Side-chain replacements in a minibinder against a DksA/TraR zinc finger protein

The target is the zinc finger DksA/TraR C4-type domain-containing protein from Actinomycetes.

Target sequence: MDDALDPSALQAARERLEEAREEALRRWDSVQNRVEDLRRDRAEEPADDEHDPDGPTLSSEWTMAEAQRGVVESAIAEIDAALARVEDGRYGLCLRCGRPISPERLAARPSAATCLDCARRASRSPR

Starting binder sequence: RSIKVDVKENPDGNPIAVVRIEEDFEGVYLLVFIEGDNLGVYLMAEDGTILKELAEYKNVVSDKSAERLEDIAYEVAEEYLQ

Modelled complex:
Amino acid sequence: MDDALDPSALQAARERLEEAREEALRRWDSVQNRVEDLRRDRAEEPADDEHDPDGPTLSSEWTMAEAQRGVVESAIAEIDAALARVEDGRYGLCLRCGRPISPERLAARPSAATCLDCARRASRSPR
Amino acid sequence: RSIKVDVKENPDGNPIAVVRIEEDFEGVYLLVFIEGDNLGVYLMAEDGTILKELAEYKNVVSDKSAERLEDIAYEVAEEYLQ
């Protein structure tokens, strides 16, 4: 017996993942436009570095936009991996331990690949 | 709780750390990076939006390696969770 989600729950998960992917793609496009705008502004303003003792610099704004883009790209990759697991019949099973991921965790994070216990074990301990 | 640190380079080749913190069913991100000799810490929403500057630590970084930044990012995340 397949111990993953039943077919209707699996279809609901697929639909949520597809909706999340569409939203993430729209967000990626918005952030990409911001990155391009910041790149253009740097190229058009070859002024020396400004002293800014209290706020972000133009370099900092570019760094923040790149970080945001990276977060969105990682989200899309996680969603795509989860969709692949739906198609492979492995959705809802923890990739580390093989046990089912709780329905509550999947409802909150449809792209989750591990159960909460395994996610906690993967966390690095403080030094 | 779960803390995951990903260190990458900005377009200028300097390391930045993006920290994902998950508490049960929700999460936040911290962006940690070096600007000059100072360390900046920013709160990011789950969609990557920068919400506010949490801290700036002056004159704390002479070793700008990715490995050192990763260590700092974990320490900052642990302090945030307290």

Every structure here, and every verdict on whether a change helps, harms or preserves binding, is computed rather than measured.

1. With p.Lys8Tyr, predicted affinity is lower than for the starting binder. Lys8, in the binder's first strand, only grazes target Gly70. The tyrosine variant cannot be placed reliably on the target, so its contacts offer no explanation. The starting binder remains the parent sequence.

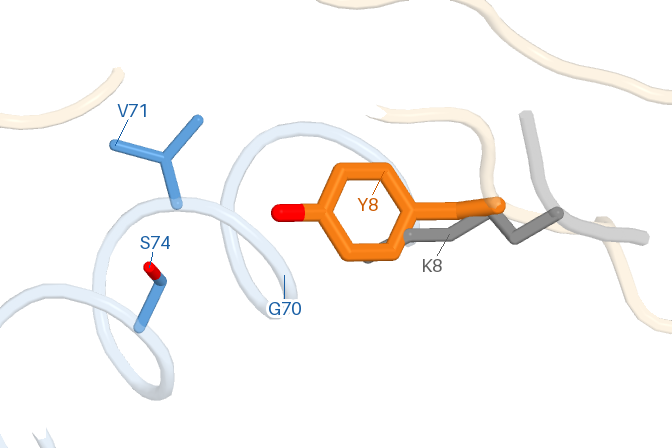
Close-up of p.Lys8Tyr, with the old side chain gray, the new one orange, and target Gly70, Val71 and Ser74 blue. The close-ups each come from a single predicted structure, whose polar contacts are dashed; the text counts only contacts that most of the models share.

2. The replacement p.Ile16Tyr is predicted to strengthen binding. From the second strand, Ile16 just reaches Thr63 and Ala67 on a target helix, whereas tyrosine rests against both, probably because its broad ring covers these small side chains better. The pose also shifts. Binder Glu23 gains a salt bridge to target Arg120, and binder Asp47 a backbone hydrogen bond to target Gln68, while binder Ile3, Phe25 and Glu70 lose their respective interactions with target Ser123, Glu104 and Arg124. Tyr16 enters the parent sequence.

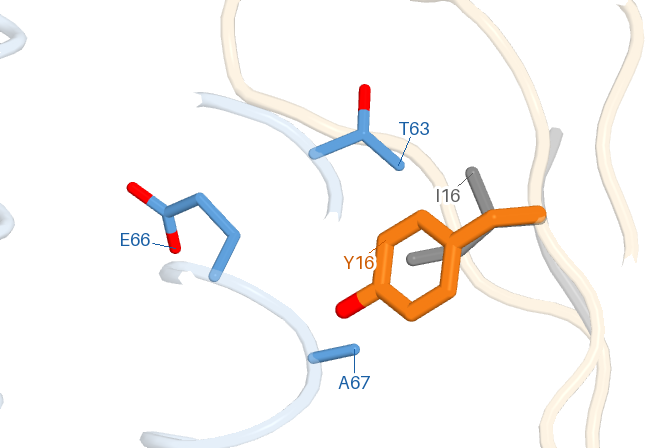
The replacement p.Ile16Tyr beside target Thr63, Glu66 and Ala67.

3. Predicted binding is about the same after p.Pro11Trp. Pro11, in a binder loop, lies against target Trp62 and Glu66. Tryptophan keeps the Trp62 contact, reaches target Arg39 and makes a backbone hydrogen bond with Glu66, while binder Glu46 settles against target Val71. The extra contacts bring no clear advantage, and proline stays.

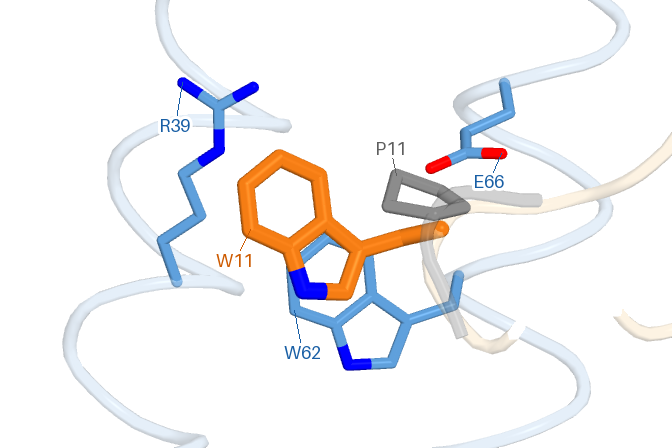
The replacement p.Pro11Trp with target Arg39, Trp62 and Glu66.

4. The variant p.Gly27Val is superior by the score. Gly27, in the binder's third strand, has no lasting contact with the target, but valine leans against target Arg109. Its branched side chain also suits a strand better than flexible glycine, so both packing and local stability may contribute. As the pose shifts, binder Ile3 regains its backbone hydrogen bond to target Ser123, and binder Phe25 meets target Glu104 and Arg105. In exchange, binder Ser2 and Glu23 let go of target Arg120, and binder Glu22 loses its salt bridge to Arg109. Val27 is carried forward.

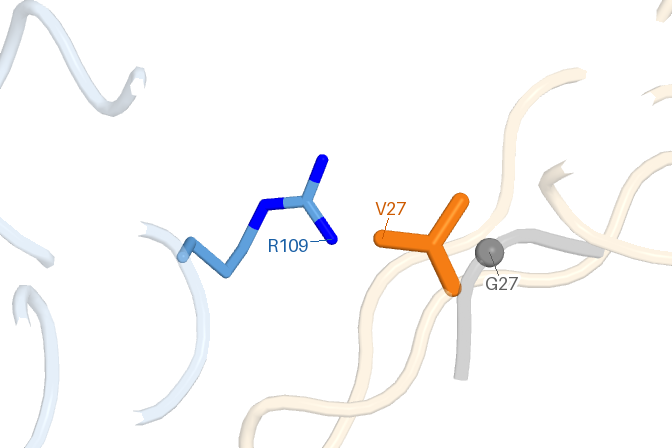
The replacement p.Gly27Val near target Arg109, with the old binder overlaid on the new pose.

5. For p.Arg1Ser/p.Gly40Lys/p.Leu81Val, predicted affinity is higher. The binder's first residue trades a faint contact with target Arg120 for one with target Ser123. Lys40, in the fourth strand, brushes target Ser60, where glycine made no steady contact, and position 81 in the binder's helix engages the target in neither form. Removing a positive charge near Arg120 or a glycine from a strand could help, but the contacts explain little and no replacement can be credited alone. All three join the parent sequence.

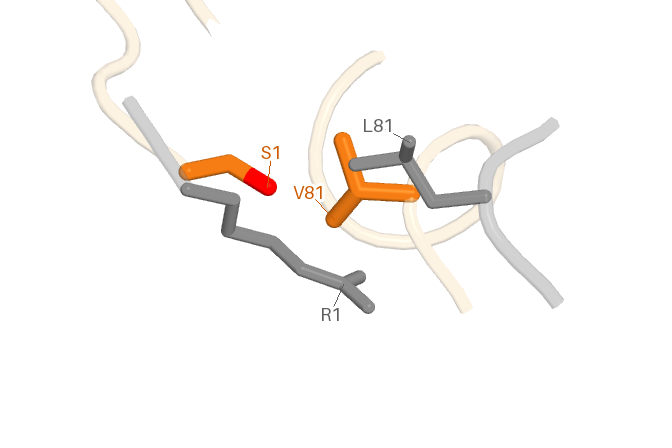
The replacements p.Arg1Ser/p.Leu81Val, with no target residue near enough to draw.

6. Predicted binding is far weaker with p.Tyr16Leu/p.Val18Met/p.Glu22Tyr, all in the binder's second strand. Leu16 still contacts target Thr63 and Ala67, and Met18 sits more firmly on target Val71 than valine did. In the current parent, however, Glu22 forms salt bridges with target Arg105 and Arg109, while Tyr22 merely skims target Ala119, Arg120 and Ser123. Binder Phe25 also comes away from target Arg105 and Ala108. New packing elsewhere and relief of the like-charge approach between binder Arg20 and target Arg109 do not compensate. Losing the acid is a plausible cause, though this step does not isolate it. The parent sequence is kept.

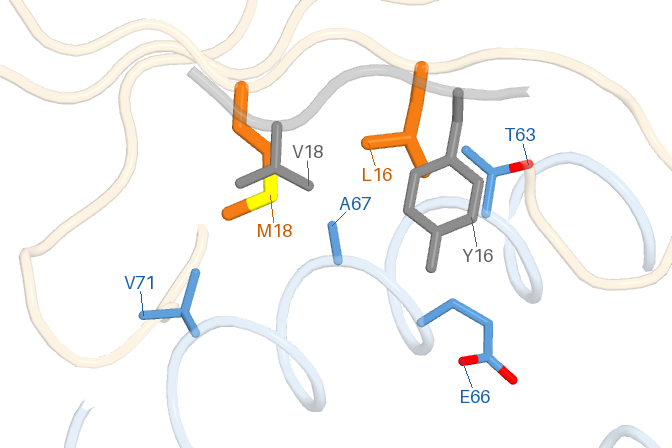
The replacements p.Tyr16Leu/p.Val18Met with target Thr63, Glu66, Ala67 and Val71.

7. The replacement p.Leu31Lys is predicted to weaken binding greatly. Leu31, in the binder's third strand, nestles against target Met64 and Ala67. The lysine variant yields no trustworthy pose, so any explanation rests on the parent's structure: a charge would probably be costly to bury against these nonpolar side chains. Leucine stays.

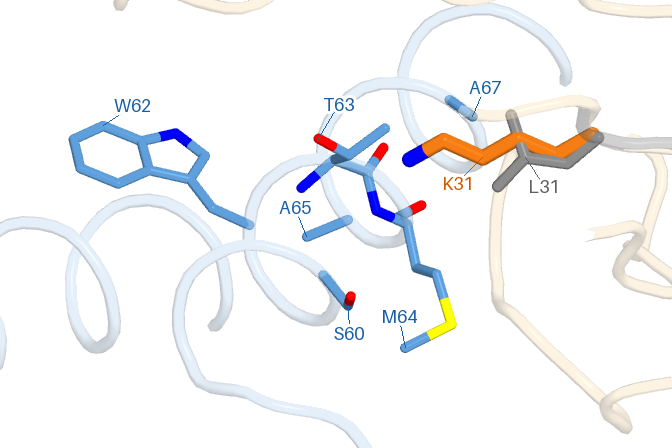
The p.Leu31Lys variant overlaid on the earlier pose, with target residues including Thr63, Met64 and Ala67.

8. With p.Tyr42Trp, predicted affinity is essentially unchanged. Either ring, projecting from the binder's fourth strand, lies against target Met64. The larger one finds no new partner, and binder Met44 loses its contact with target Gln68. The parent sequence keeps tyrosine.

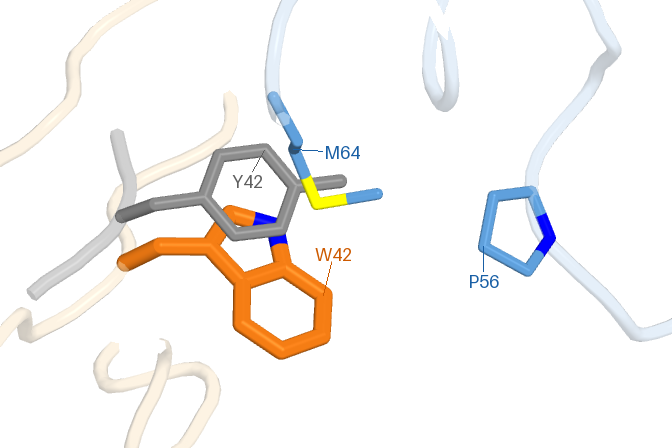
The replacement p.Tyr42Trp beside target Pro56 and Met64.

9. The variant p.Tyr42Phe is level with the parent sequence by the score. Phenylalanine preserves the contact with target Met64 without the hydroxyl. Together with the previous step, this suggests that the position supplies nonpolar surface which any of the three rings can provide. Tyr42 is retained.

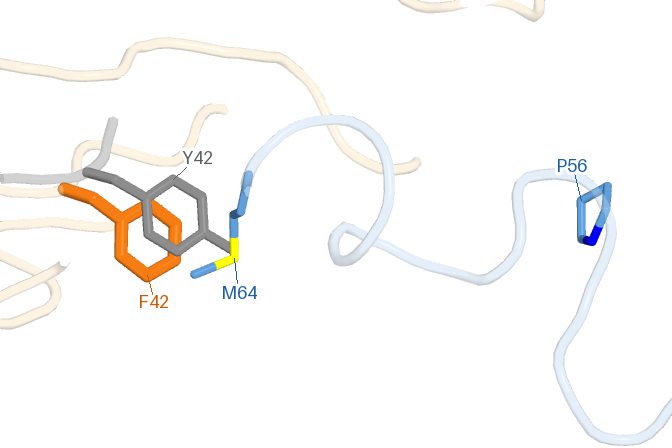
The replacement p.Tyr42Phe beside target Pro56 and Met64.

10. Predicted binding changes little with p.Asp12Met/p.Tyr16His/p.Met44Val. In the binder's loop, Met12 exchanges the aspartate's salt bridge to target Arg42 for a backbone hydrogen bond and packing there, and also meets target Trp62. His16 holds target Thr63 but not Ala67. In the fourth strand, Met44 spans target Ala67, Gln68 and Val71, whereas the shorter valine hardly reaches Val71. Binder Asn14 gains hydrogen bonds as binder Asn10 and Pro11 lose contacts. Gains and losses may cancel, and the set is not adopted.

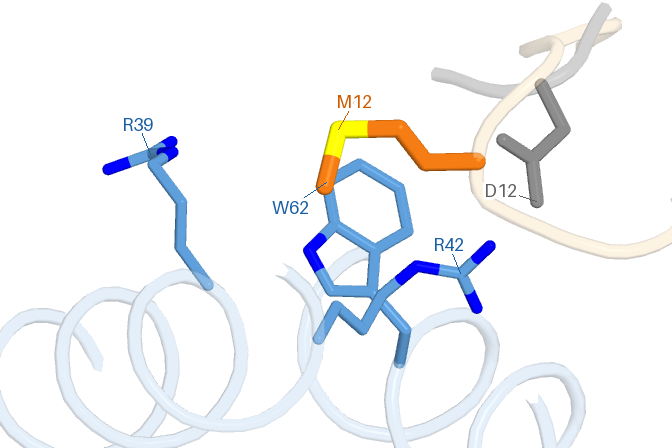
The replacement p.Asp12Met with target Arg39, Arg42 and Trp62.

11. The combination p.Asp12Gln/p.Phe33Ala/p.Asp47Tyr leaves predicted affinity about where it was. Binder Gln12 gives up the salt bridge to target Arg42, hydrogen bonding instead to target Ser59 and touching Trp62. In the third strand, Ala33 loses most of the phenylalanine's contact with target Ser60 and Thr63. Binder loop residue 47 loses its salt bridge to target Arg27, but as tyrosine it spreads over target Glu23, Ala24, Arg27 and Ala75. A ring added in one place may offset a ring removed in another. The parent sequence stands.

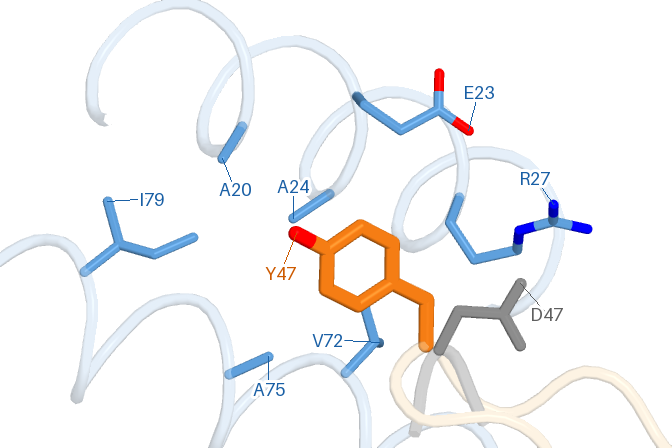
The replacement p.Asp47Tyr among target residues including Glu23, Ala24, Arg27 and Ala75.

12. With p.Lys8Tyr/p.Glu23Lys/p.Tyr74Lys, predicted binding is comparable to the parent's. The original residues make only glancing contacts: Lys8 with target Gly70, loop residue Glu23 with target Arg105, and helix residue Tyr74 with target Arg124 and Ser125. None of the new side chains engages the target steadily, so there seems little to gain or lose. The contacts do not show why Tyr8 is tolerated here but not in step 1. Nothing is carried forward.

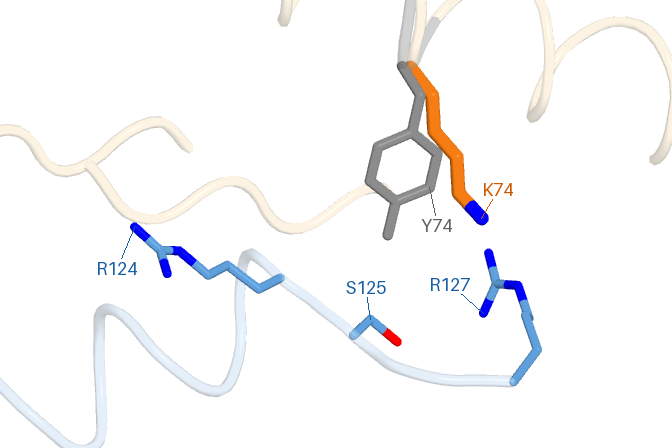
The replacement p.Tyr74Lys with target Arg124, Ser125 and Arg127.

13. The variant p.Asn10Ser/p.Tyr16Met/p.Leu31Phe is inferior by the score. Ser10, in the binder's first strand, loses the asparagine's hydrogen bond to target Thr63, and Met16 only grazes that threonine where tyrosine covered both it and target Ala67. Phe31 keeps target Met64 and Ala67 and adds Thr63, but binder Met44 and Ile50 lose their hold on Ala67 and Met64, respectively. Poorer coverage of the helix or crowding by the new ring could be responsible, and the effects cannot be separated. The parent sequence is unchanged.

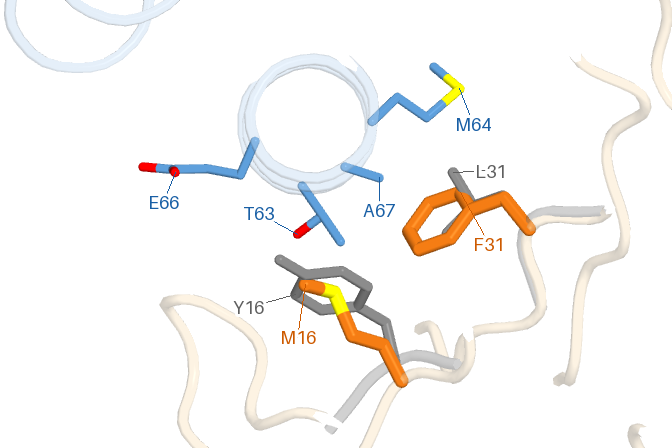
The replacements p.Leu31Phe/p.Tyr16Met with target Thr63, Met64, Glu66 and Ala67.

14. Predicted affinity holds steady with p.Lys52Tyr. Neither side chain at this position in the binder's fifth strand makes a persistent target contact, which probably explains why trading a charge for a ring matters so little. Lysine stays.

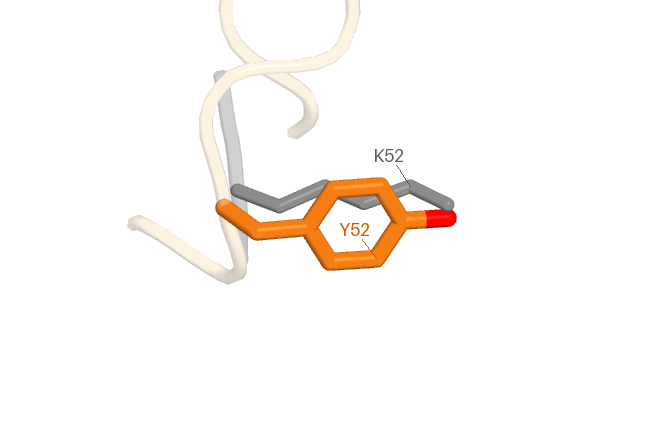
The replacement p.Lys52Tyr, with no target residue within drawing range.

15. The replacement p.Ile3Gln is predicted to leave binding much the same. Ile3, in the binder's first strand, makes a backbone hydrogen bond to target Ser123, whereas glutamine has only light contact with target Ser123, Arg124 and Pro126. This bond to the target's terminal loop therefore appears to count for little. The parent sequence keeps isoleucine.

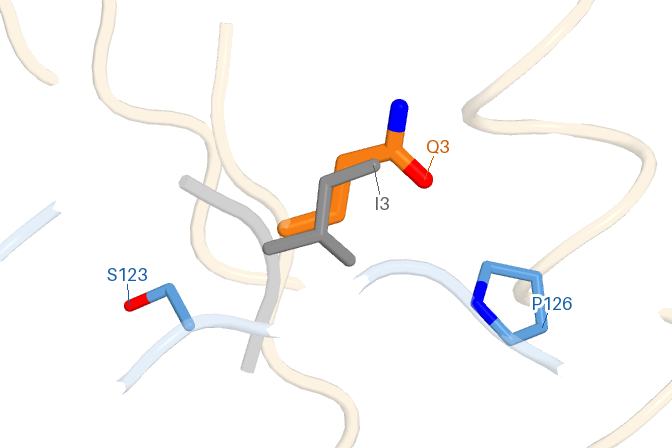
The replacement p.Ile3Gln beside target Ser123 and Pro126.

16. By the score, p.Tyr16Phe roughly matches the parent sequence. Phenylalanine covers target Thr63 and Ala67 as tyrosine does and adds target Glu66, while binder Val18 closes in on Ala67. This suggests that the benefit in step 2 comes from the ring, with the hydroxyl dispensable. Tyr16 remains.

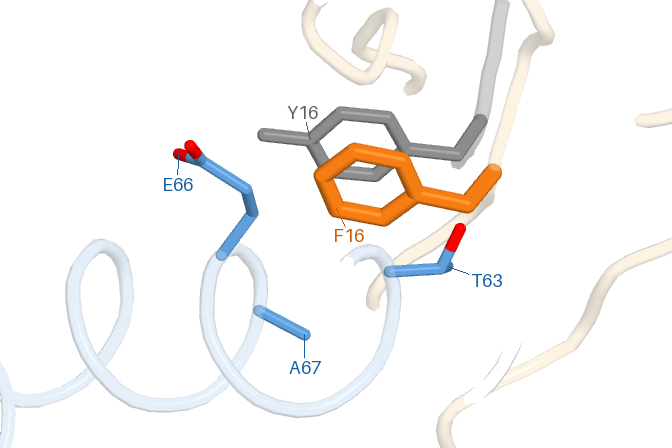
The replacement p.Tyr16Phe with target Thr63, Glu66 and Ala67.

17. After p.Pro11Ile, predicted binding is neither clearly stronger nor weaker. Like tryptophan in step 3, isoleucine stays against target Trp62 and swaps packing against target Glu66 for a backbone hydrogen bond. This binder loop position seems to accept nonpolar side chains of quite different shapes. Proline is kept.

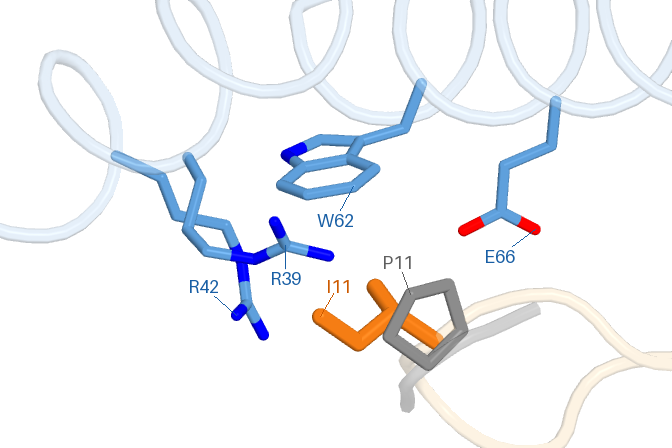
The replacement p.Pro11Ile with target Arg39, Arg42, Trp62 and Glu66.

18. Predicted affinity is lower with p.Gly48Tyr. This binder loop residue makes a backbone hydrogen bond to target Gln68 both before and after, so the contacts do not account for the decline. The loop may need a conformation that comes easily to glycine, or may lack room for a ring. Gly48 stays in the parent sequence.

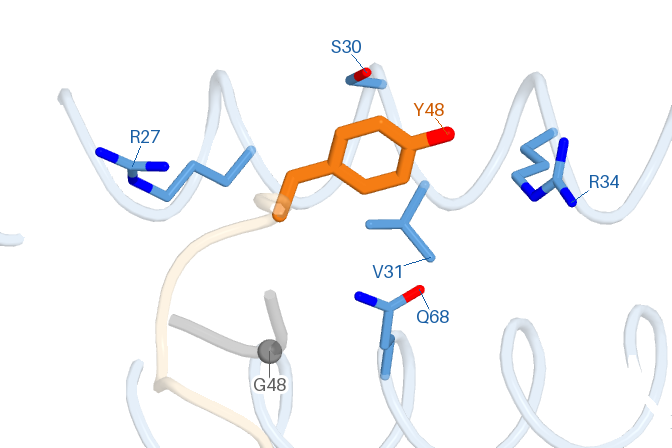
The replacement p.Gly48Tyr near target Arg27, Val31, Arg34 and Gln68, with the old binder overlaid on the new pose.

19. With p.Glu70Leu, predicted affinity is about the same. Glu70, in the binder's helix, pairs with target Arg124 in the starting design, but that salt bridge disappears in step 2. Neither glutamate nor leucine now holds a target contact, so removing the charge presumably costs little. Glutamate is retained.

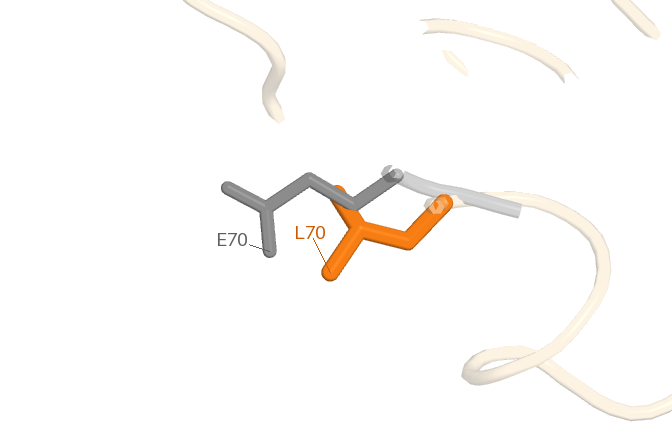
The replacement p.Glu70Leu, with no target residue close enough to show.

The best design overall carries p.Arg1Ser/p.Ile16Tyr/p.Gly27Val/p.Gly40Lys/p.Leu81Val. Its predicted binding is far stronger than the starting binder's, and its interface is modelled with confidence.

Final binder sequence: SSIKVDVKENPDGNPYAVVRIEEDFEVVYLLVFIEGDNLKVYLMAEDGTILKELAEYKNVVSDKSAERLEDIAYEVAEEYVQ

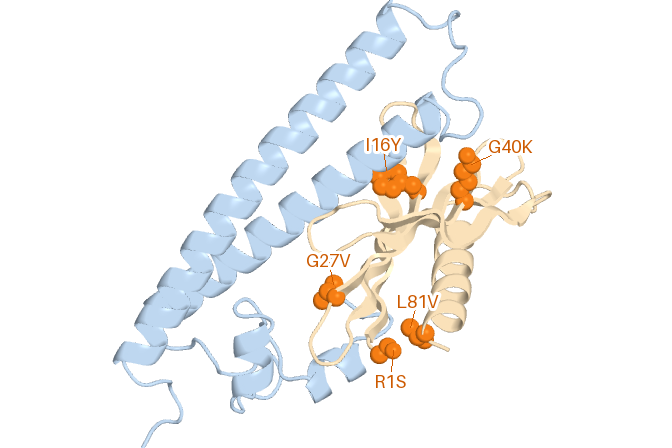
The whole final complex, with the target pale blue, the binder pale orange, and side chains that differ from the start as orange spheres.

The predictions favor a binder that lays a largely nonpolar sheet across target Thr63, Met64, Ala67 and Val71. On the binder, that means tyrosine or phenylalanine at 16, leucine at 31 and any of the three tested rings at 42, supported by Tyr29, Phe33, Met44 and Ile50. At the edge, binder Asn10 hydrogen bonds to target Thr63, and various nonpolar residues at binder position 11 can meet target Trp62.

Around target Arg105 and Arg109, the favored arrangement is valine at binder position 27, with Phe25 packing nearby and probably an acid at 22. Binder Asp12, Asp24 and Asp47 pair with other target arginines, although Asp12 and Asp47 can be exchanged in combinations that supply new contacts. Binder Ser1, Lys40 and Val81 are favored as a group.

The predictions argue against lysine at binder position 31 and tyrosine in place of Gly48. Less certainly, because the replacements come in combinations, they also argue against giving up the ring at 16 or the acid at 22. The nonpolar surface added at binder positions 52 and 70, which do not engage the target, brings no predicted gain.